# Shaping a minibinder to the surface of an L,D-transpeptidase

The surface covered by this binder consists of a short helical stretch, the loop that follows it, and a neighboring region of arginine-bearing loops. It belongs to an L,D-transpeptidase from a Deltaproteobacteria bacterium, and the sequence shown may be a single domain of that protein. The binder is a 94-residue minibinder rich in strands. All structures and binding effects here are model predictions, so experiments could give different answers.

Target sequence: MSATAPRSLICDVSGKICAPVSAQLSSKTDTSKTPVKELGSLDHAAQIRIDGASAADDDSAATENPSDWVVHAYKSHHWLEVYFKGHLYRTYHAVFGRSLAAGAKLWEGDRRTPEGNYLIVSKHRSARFGWFLHINYPNERDHERFEQSRAEHLIPASASEGGQIGIHGTDSPYLNVANINWTTGCISVDNADIGELARLLPVGTLVIINP

Starting binder: MIEGNAKRLPDGTIRIEVSIDGKKRVGIVDPSQVEDDDDDDRPILNAKFDDGKEYKLKIMLGQFLPDGRIRFSNIVIDKKTNEPVLNAIIILEA

Folding the sequences together gives this model.
Amino acid sequence: MSATAPRSLICDVSGKICAPVSAQLSSKTDTSKTPVKELGSLDHAAQIRIDGASAADDDSAATENPSDWVVHAYKSHHWLEVYFKGHLYRTYHAVFGRSLAAGAKLWEGDRRTPEGNYLIVSKHRSARFGWFLHINYPNERDHERFEQSRAEHLIPASASEGGQIGIHGTDSPYLNVANINWTTGCISVDNADIGELARLLPVGTLVIINP
Amino acid sequence: MIEGNAKRLPDGTIRIEVSIDGKKRVGIVDPSQVEDDDDDDRPILNAKFDDGKEYKLKIMLGQFLPDGRIRFSNIVIDKKTNEPVLNAIIILEA
Repeated sequence: MSATAPRSLICDVSGKICAPVSAQLSSKTDTSKTPVKELGSLDHAAQIRIDGASAADDDSAATENPSDWVVHAYKSHHWLEVYFKGHLYRTYHAVFGRSLAAGAKLWEGDRRTPEGNYLIVSKHRSARFGWFLHINYPNERDHERFEQSRAEHLIPASASEGGQIGIHGTDSPYLNVANINWTTGCISVDNADIGELARLLPVGTLVIINP
Repeated sequence: MIEGNAKRLPDGTIRIEVSIDGKKRVGIVDPSQVEDDDDDDRPILNAKFDDGKEYKLKIMLGQFLPDGRIRFSNIVIDKKTNEPVLNAIIILEA
């Protein structure tokens, strides 16, 4: 039922989105902005939006609003689809947790990437991975699965639910290029992409992880 | 130690070709299906070869070549006995 948050949290004004002391959604200062037509590598600095009619002067409030963005991760397809205001902005290559078993993550040691609906709760630089965009695994549904699995003796008695799941780059790019699912639960994207994702996706962005 | 070449197939699996004693052997690996090693975090892929035998490929190192191919250094493990049997260099085309 209750998940223990890390020490030293910073929360947004609502108190519902909390993150470790590394990143927090800023109050509408200079926020970079312009979502654009999606081409993986071919973007220009003054980007245009997919819907084409978006203000040429990108509205900073629009790019700061986490509800404008949705990420769909597809474990079976090795990609993320990022949507802005309901329209596909760009698709990003991704690899996932190494578990052979299909389905939702049940505990820390099963090495699965969780499935379900999550929120980005913090973003921080990572020497190892470029950026780490932390999601709120375990959510309430994950906790319910964990408790049920323990009660039914489907996982080790000493199992931990886990945490520290997010979207990050890679210290082994050759594994990502080969579509080898090498993580213990995180979503790993190419290093060329993680910086853009960190810039685009505000804290509070919905991340939906699918099979 | 043996050397082989690999290419990605349209269904996402990887076809590996090695030459052993002058005879070609072909194996198929699904890179989405990775096993854990009990002692470290190195990825282990299952390979089923055309001689009917199954092997585990434990990836020890990967290097990008200048032309964009990837050189993987692997320990080959007999899946039935779980014993290392040889080392393989597998070159995955770009």

The target's helical stretch presents P173, Y174, L175, V177 and A178, a largely nonpolar patch. Binder residues P43, F64, I70, F72 and L92 rest on it, while binder R8 hydrogen-bonds to the backbone of target V177. Next along the target come N179, I180 and N181, met by binder P31, S32 and L45, with S32 also reaching target H78. The remaining loops present R98, S99, L100 and R111 to binder Q33, V34, D36 and D41.

Each candidate carries one or more swaps in the binder and is compared with the baseline, meaning the best design so far.

## The helical patch and the arginine pair

The candidate L45N+I70L+F72M is far less likely to bind than the starting design, by the model. In the baseline, binder L45 lies against target I180, I70 against target Y174 and V177, and F72 against target Y174 and A178. The candidate cannot be placed reliably on the target, so its new contacts are unknown. Adding a polar amide while reshaping neighboring hydrophobic side chains plausibly spoils the fit, but no single swap can be blamed. The baseline stays.

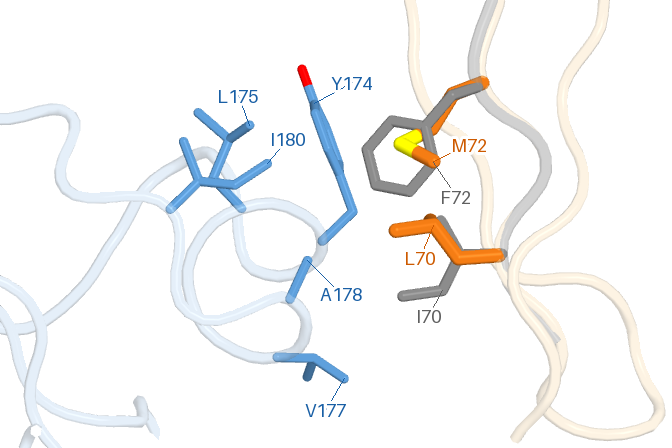
Binder swaps F72M and I70L, laid onto the earlier pose near target Y174, L175, V177, A178 and I180, with old side chains in gray, new ones in orange and target residues in blue. Dashes in these pictures mark polar contacts in a single prediction; the description keeps to bonds found in a majority of the models.

With I14F+D36S+L61E, predicted binding is improved. Binder I14 only grazes target A178, whereas the larger F14 settles against it. Binder S36 gives up the salt bridges that D36 makes with target R98 and R111, and hydrogen-bonds to R111 instead. Binder position 61 skims target Y174 as either leucine or glutamate. Nearby, the backbone of binder E35 gains a hydrogen bond to target R98, and binder S32 loses its bond to target H78.

The credit cannot be divided among the swaps, although the result shows that these salt bridges are dispensable in this combination. Exposed charges are already well solvated by water, so pairing them often gains little. All three swaps enter the baseline.

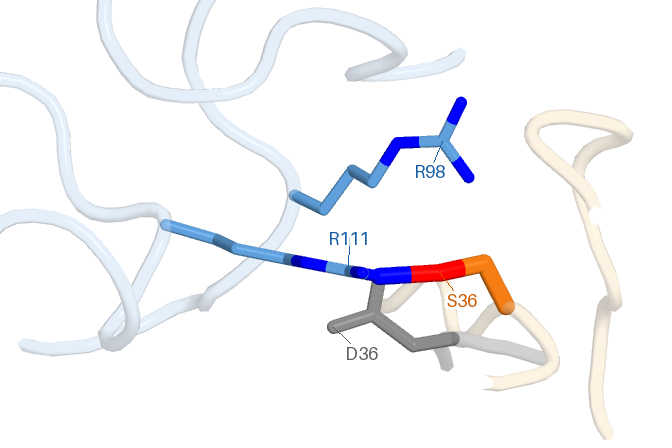
Binder swap D36S beside target R98 and R111.

F64Y is strongly disfavored by the calculation. Binder F64 covers target P173, Y174 and V177. The tyrosine keeps P173 and V177 and adds a hydrogen bond to the P173 backbone, but it no longer packs against Y174. Accommodating the hydroxyl may draw the ring away from its nonpolar seat, at a cost the new bond does not repay. Phenylalanine stays for this round.

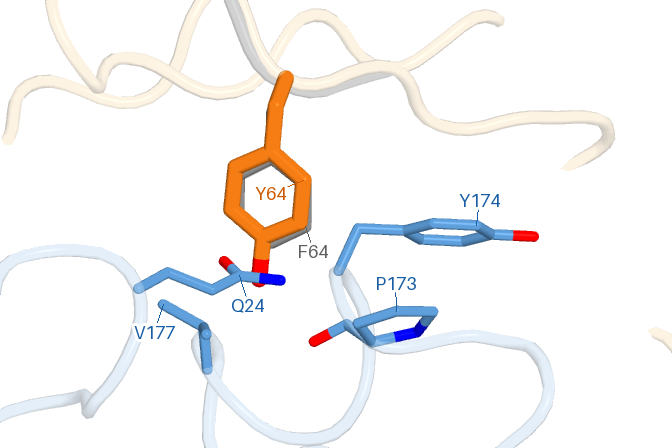
Binder swap F64Y near target Q24, P173, Y174 and V177, with the old binder laid onto the new pose.

L92K leaves predicted binding essentially unchanged. Both side chains touch target A178, probably because the hydrocarbon stem of lysine can stand in for leucine. Binder R8 trades its bond to the target V177 backbone for contact with target N179, and binder P31 leaves target I180. With no net gain, the swap is not kept.

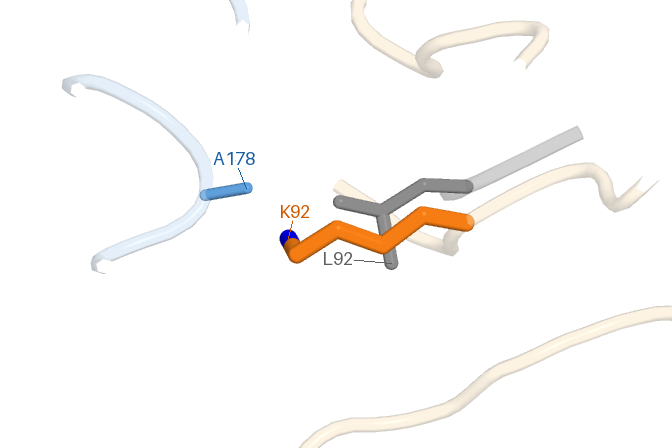
Binder swap L92K next to target A178.

F64I is predicted to be advantageous. Isoleucine touches the same target residues as phenylalanine, namely P173, Y174 and V177, while binder P31 loses contact with target I180. The contacts alone do not explain the gain. One possibility is that a compact, branched side chain fits this patch more comfortably than a ring, and such residues also suit strands well. I64 joins the baseline.

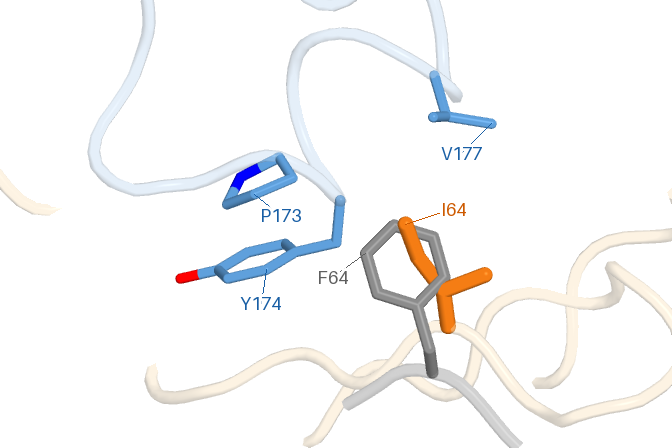
Binder swap F64I against target P173, Y174 and V177.

## Around target L100 and N181

S32N is predicted to be tolerated, with no clear benefit. In this baseline, binder S32 only brushes target R98, S99 and L100. Asparagine reaches L100 and hydrogen-bonds to target N181, and binder P31 regains target I180. A richer set of contacts does not always make a better design, perhaps because polar groups must give up water to form them. Serine is retained.

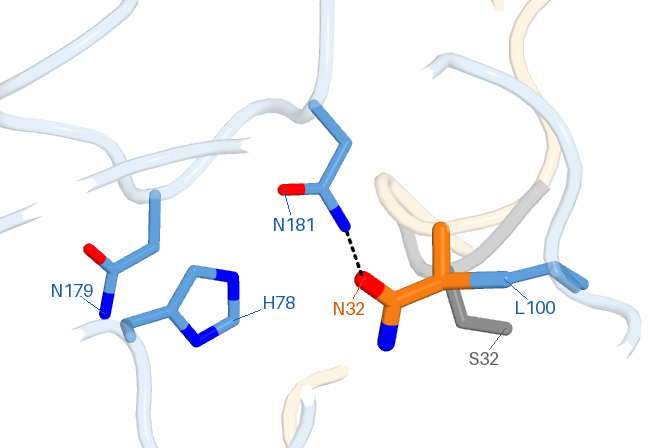
Binder swap S32N among target H78, L100, N179 and N181.

The calculation favors N46H. Binder N46 has no lasting contact with the target, but the histidine ring lies against target L100, offering a flat face to that hydrophobic side chain. The surroundings adjust as well. Binder P31 packs against target I180 and forms a backbone-to-backbone hydrogen bond with target N181, and binder F14 moves from target I180 to A178. The backbones of binder V34 and E35 lose their bonds to target R98.

The swap is responsible for the predicted gain, though it may act through both the new contact and the reseated loop. H46 is carried forward.

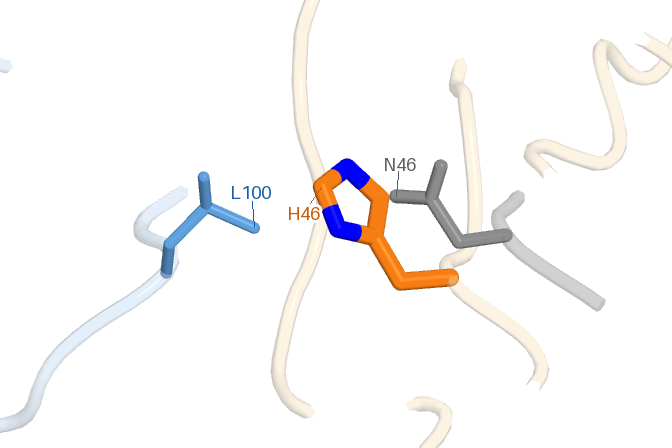
Binder swap N46H beside target L100.

## The helix end and the target loops

For R8E+H46F+L92F, predicted binding is sharply reduced. Binder R8 donates a hydrogen bond to the target V177 backbone, and E8 makes no stable contact. Glutamate cannot donate to a backbone carbonyl as arginine can. Binder F46 fails to keep the histidine's contact with target L100, while F92 still touches target A178. Binder F14 also leaves A178, and binder P31 detaches from target I180 and N181. The loss may have several sources, and none of the swaps is kept.

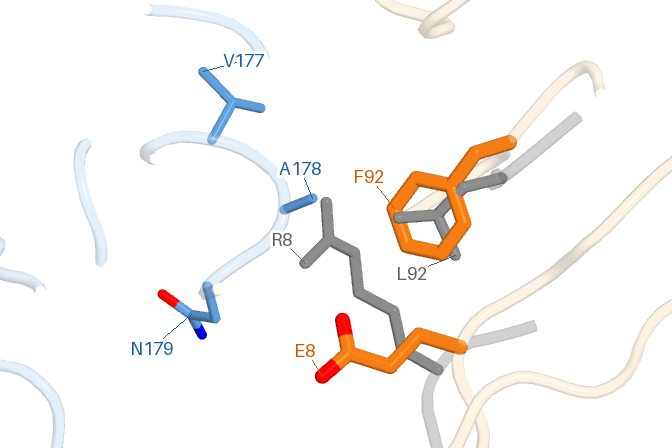
Binder swaps L92F and R8E near target V177, A178 and N179.

R8Y+F14I+E61M is predicted to be highly damaging. Binder Y8 replaces the bond to the target V177 backbone with one to the A178 backbone, and leans on target V13. The smaller binder I14 no longer holds target A178, and M61 is as marginal to target Y174 as glutamate is. Binder S32 gains target L100, but both it and P31 lose their backbone bonds to target N181, and P31 leaves target I180. This fits a useful role for F14 without isolating it. The baseline stands.

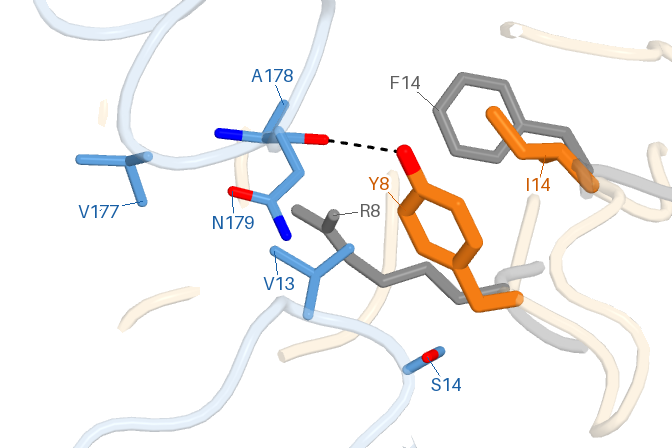
Binder swaps R8Y and F14I near target V13, S14, V177, A178 and N179.

By the model, V34E makes the design much less likely to bind. Binder V34 nestles against target R98 and N181, and its backbone hydrogen-bonds to that of target S99. Glutamate keeps none of this, and binder P31 and S32 also lose their hold on target N181, with P31 leaving I180. Binder R8 picks up target A178.

A negative charge near an arginine might look attractive, but the valine appears to act as a small nonpolar anchor for the binder's loop. V34 stays.

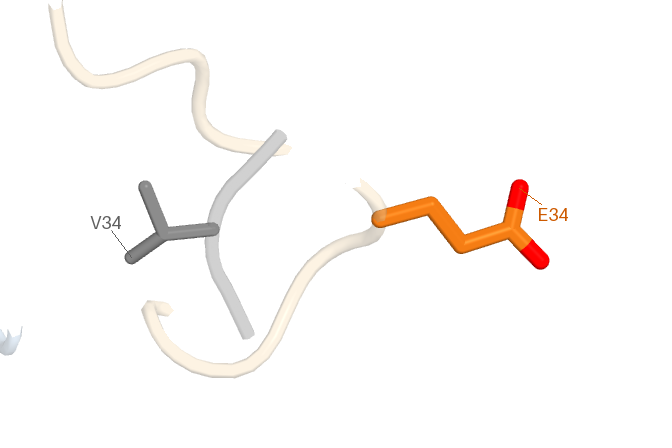
Binder swap V34E, with the old binder laid onto the new pose and no target residue close enough to be drawn.

The calculation strongly disfavors S36T+D41E+H46R. Binder T36 touches both target arginines, but its hydrogen bond goes to R98 where serine's goes to R111. Binder E41 preserves the bond to target R98, which uses the binder backbone. Binder R46 loses the contact with target L100, and the backbone bonds from binder S32 to target N181 and from binder V34 to target S99 disappear. Removing the histidine is a reasonable suspect, given its earlier benefit, though the other swaps may contribute. The candidate is set aside.

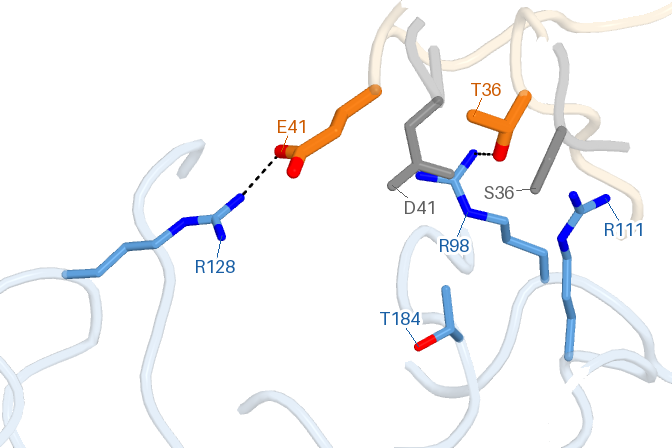
Binder swaps S36T and D41E near target R98, R111, R128 and T184.

## The nonpolar center and its surroundings

I70F greatly reduces predicted binding. Binder I70 sits in the middle of the helical patch, touching target Y174, V177 and A178. With phenylalanine, the model finds no dependable arrangement for the complex. The rigid ring may be too bulky for this position, although there is no reliable structure to confirm that. Isoleucine remains.

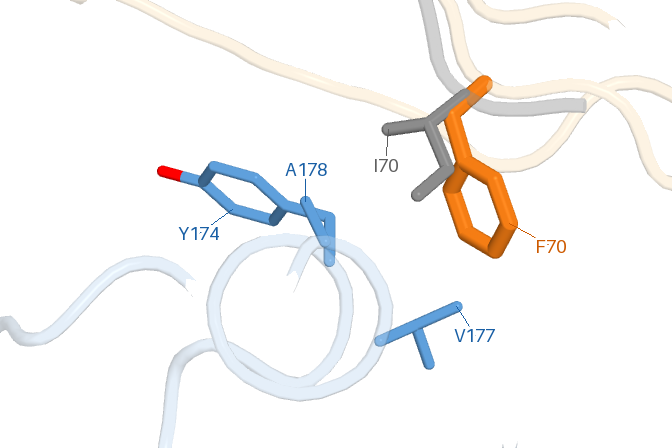
Binder swap I70F, laid onto the earlier pose beside target Y174, V177 and A178.

S32N+S36E+I64E is likewise predicted to be very damaging. Binder N32 hydrogen-bonds to target H78 and N181, where S32 has a backbone bond to N181. Binder E36 replaces serine's hydrogen bond with salt bridges to target R98 and R111. Binder E64, however, keeps only target V177 and lets go of P173 and Y174. A charge on the nonpolar patch is the likeliest problem, especially since S32N alone is tolerated in an earlier baseline, but that remains an inference. No swap is adopted.

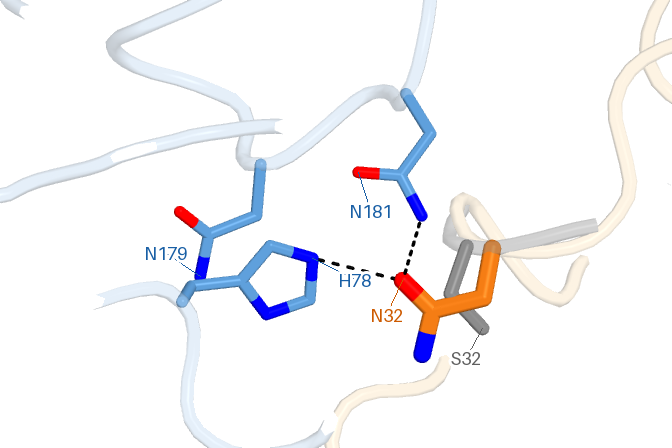
Binder swap S32N near target H78, N179 and N181.

Predicted binding is about the same with V18A. Neither valine nor alanine at this binder strand position has a persistent contact with the target, so trimming the side chain removes nothing obvious from the interface. The baseline keeps valine.

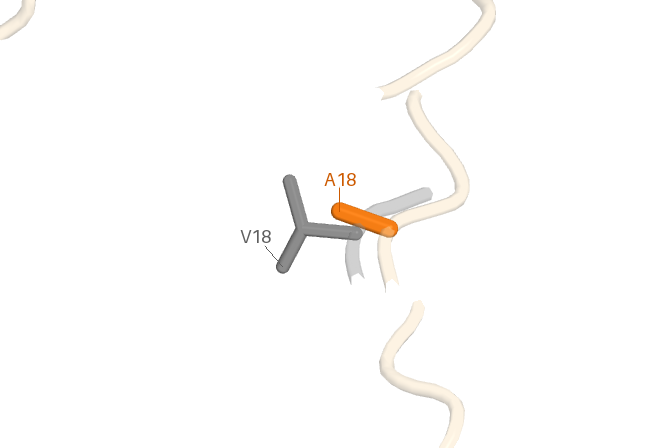
Binder swap V18A, with no target residue near enough to be shown.

N5H is neutral in the calculation. Binder position 5 makes no regular contact with the target before or after the swap. Unlike position 46, it apparently gives a histidine ring nothing on the target to rest against, and N5 is retained.

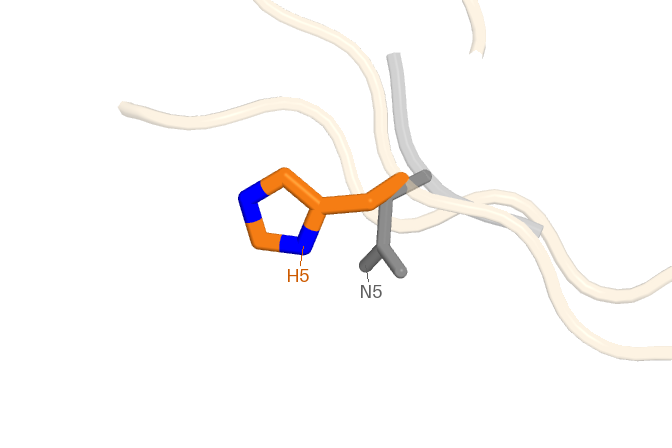
Binder swap N5H, with no target residue within drawing range.

## The binder loop and neighboring strands

P31A+I59L+I64L lowers predicted binding by a wide margin. Binder P31 packs against target I180 and bonds to the N181 backbone, whereas A31 only grazes them. Binder position 59 stays marginal, and L64 keeps target Y174 and V177 but loses P173. Binder R8 gains a bond to the target A178 backbone. Meanwhile, binder S32 and V34 lose target N181, and V34 loses its backbone bond to target S99.

Proline's rigidity may hold the loop in shape, and leucine branches differently from isoleucine, so either change could matter. The baseline is unchanged.

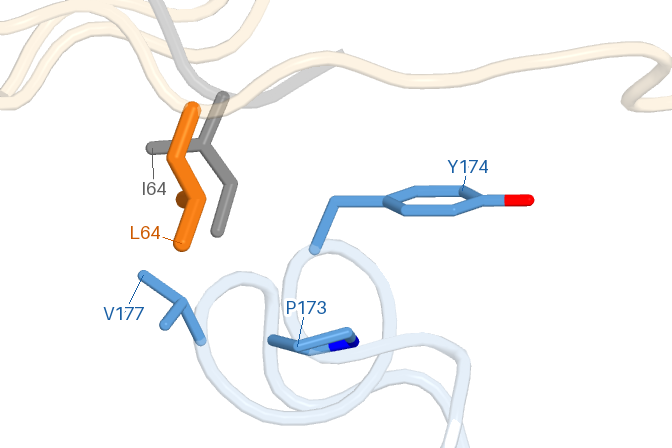
Binder swap I64L at target P173, Y174 and V177.

S32I is disfavored by the calculation, though less severely. The backbone bond to target N181 survives, and the isoleucine adds packing against target S76 and H78. No lost contact accounts for the decline. Since serine and asparagine perform similarly here, this polar corner may simply be a poor setting for a branched hydrophobic group. S32 is kept.

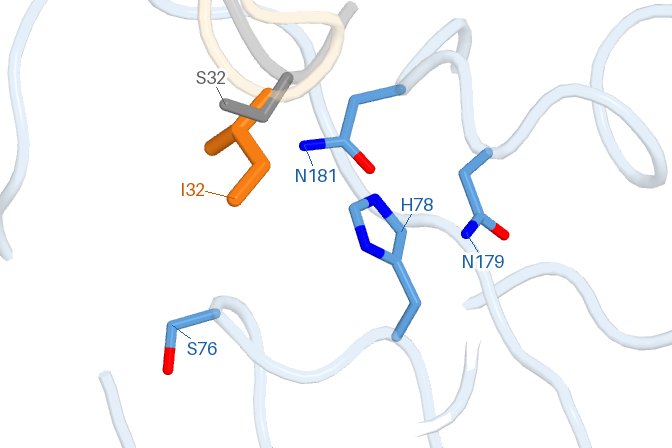
Binder swap S32I near target S76, H78, N179 and N181.

S36W is predicted to be tolerated, without an advantage. Binder W36 exchanges serine's interactions with target R111 for packing against target R98 and W182, and the binder shifts on the surface. Binder R42 gains a hydrogen bond to target Y174, while binder P31 and S32 release target N181 and P31 leaves I180. The new contacts seem to offset the lost ones, so the baseline keeps serine.

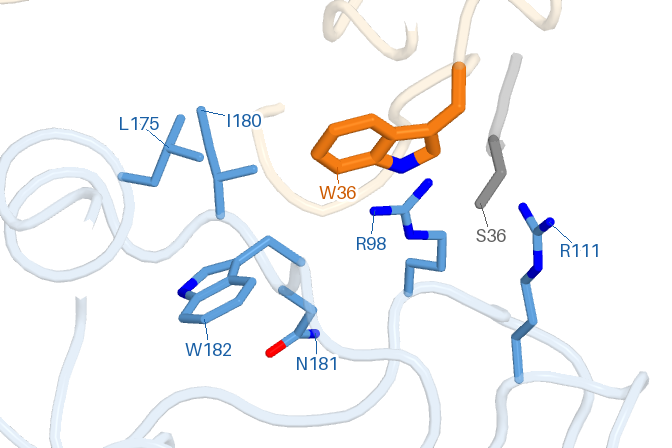
Binder swap S36W among target R98, R111, L175, I180, N181 and W182.

## The interface as a whole

The best design overall carries I14F+D36S+N46H+L61E+F64I. Its predicted binding is much better than that of the starting design, and the model is confident about its interface.

Final binder: MIEGNAKRLPDGTFRIEVSIDGKKRVGIVDPSQVESDDDDDRPILHAKFDDGKEYKLKIMEGQILPDGRIRFSNIVIDKKTNEPVLNAIIILEA

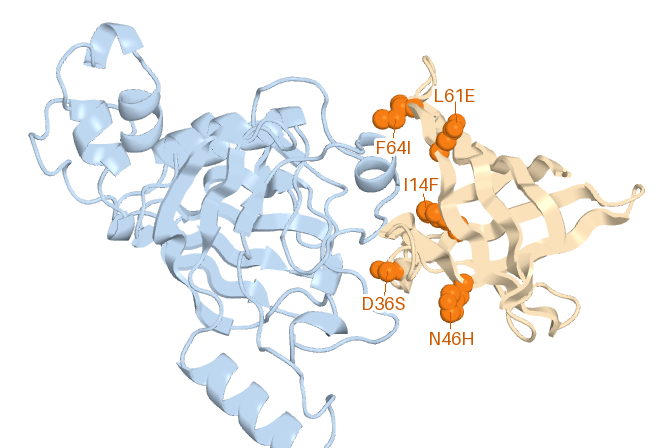
The complete final complex, with the target in pale blue, the binder in pale orange and the side chains that differ from the start as orange spheres.

The predictions favor a close-fitting nonpolar face over the target's helical patch. Binder I64 and I70 are central, and they are preferred to tyrosine or phenylalanine at 64 and to phenylalanine at 70. Binder F14, P43, L45, F72 and L92 extend this face across target Y174, L175, A178 and I180, although their individual contributions are less certain and position 92 accepts lysine. At the edge, binder R8 supplies a donor for the target V177 backbone.

Along the target loops, the predictions favor binder H46 against L100 and a small nonpolar V34 between R98 and N181. Binder P31, S32 and V34 provide backbone bonds to target N181 and S99, with a small polar side chain preferred at 32. Binder S36 is sufficient beside target R111, and a salt bridge is not required.

By the model, the changes to avoid are extra bulk or polarity at the center of the helical patch, a negative charge at binder position 34 and a branched hydrophobic residue at 32. Added hydrogen bonds and salt bridges are not expected to rescue a design that gives up its well-fitted packing.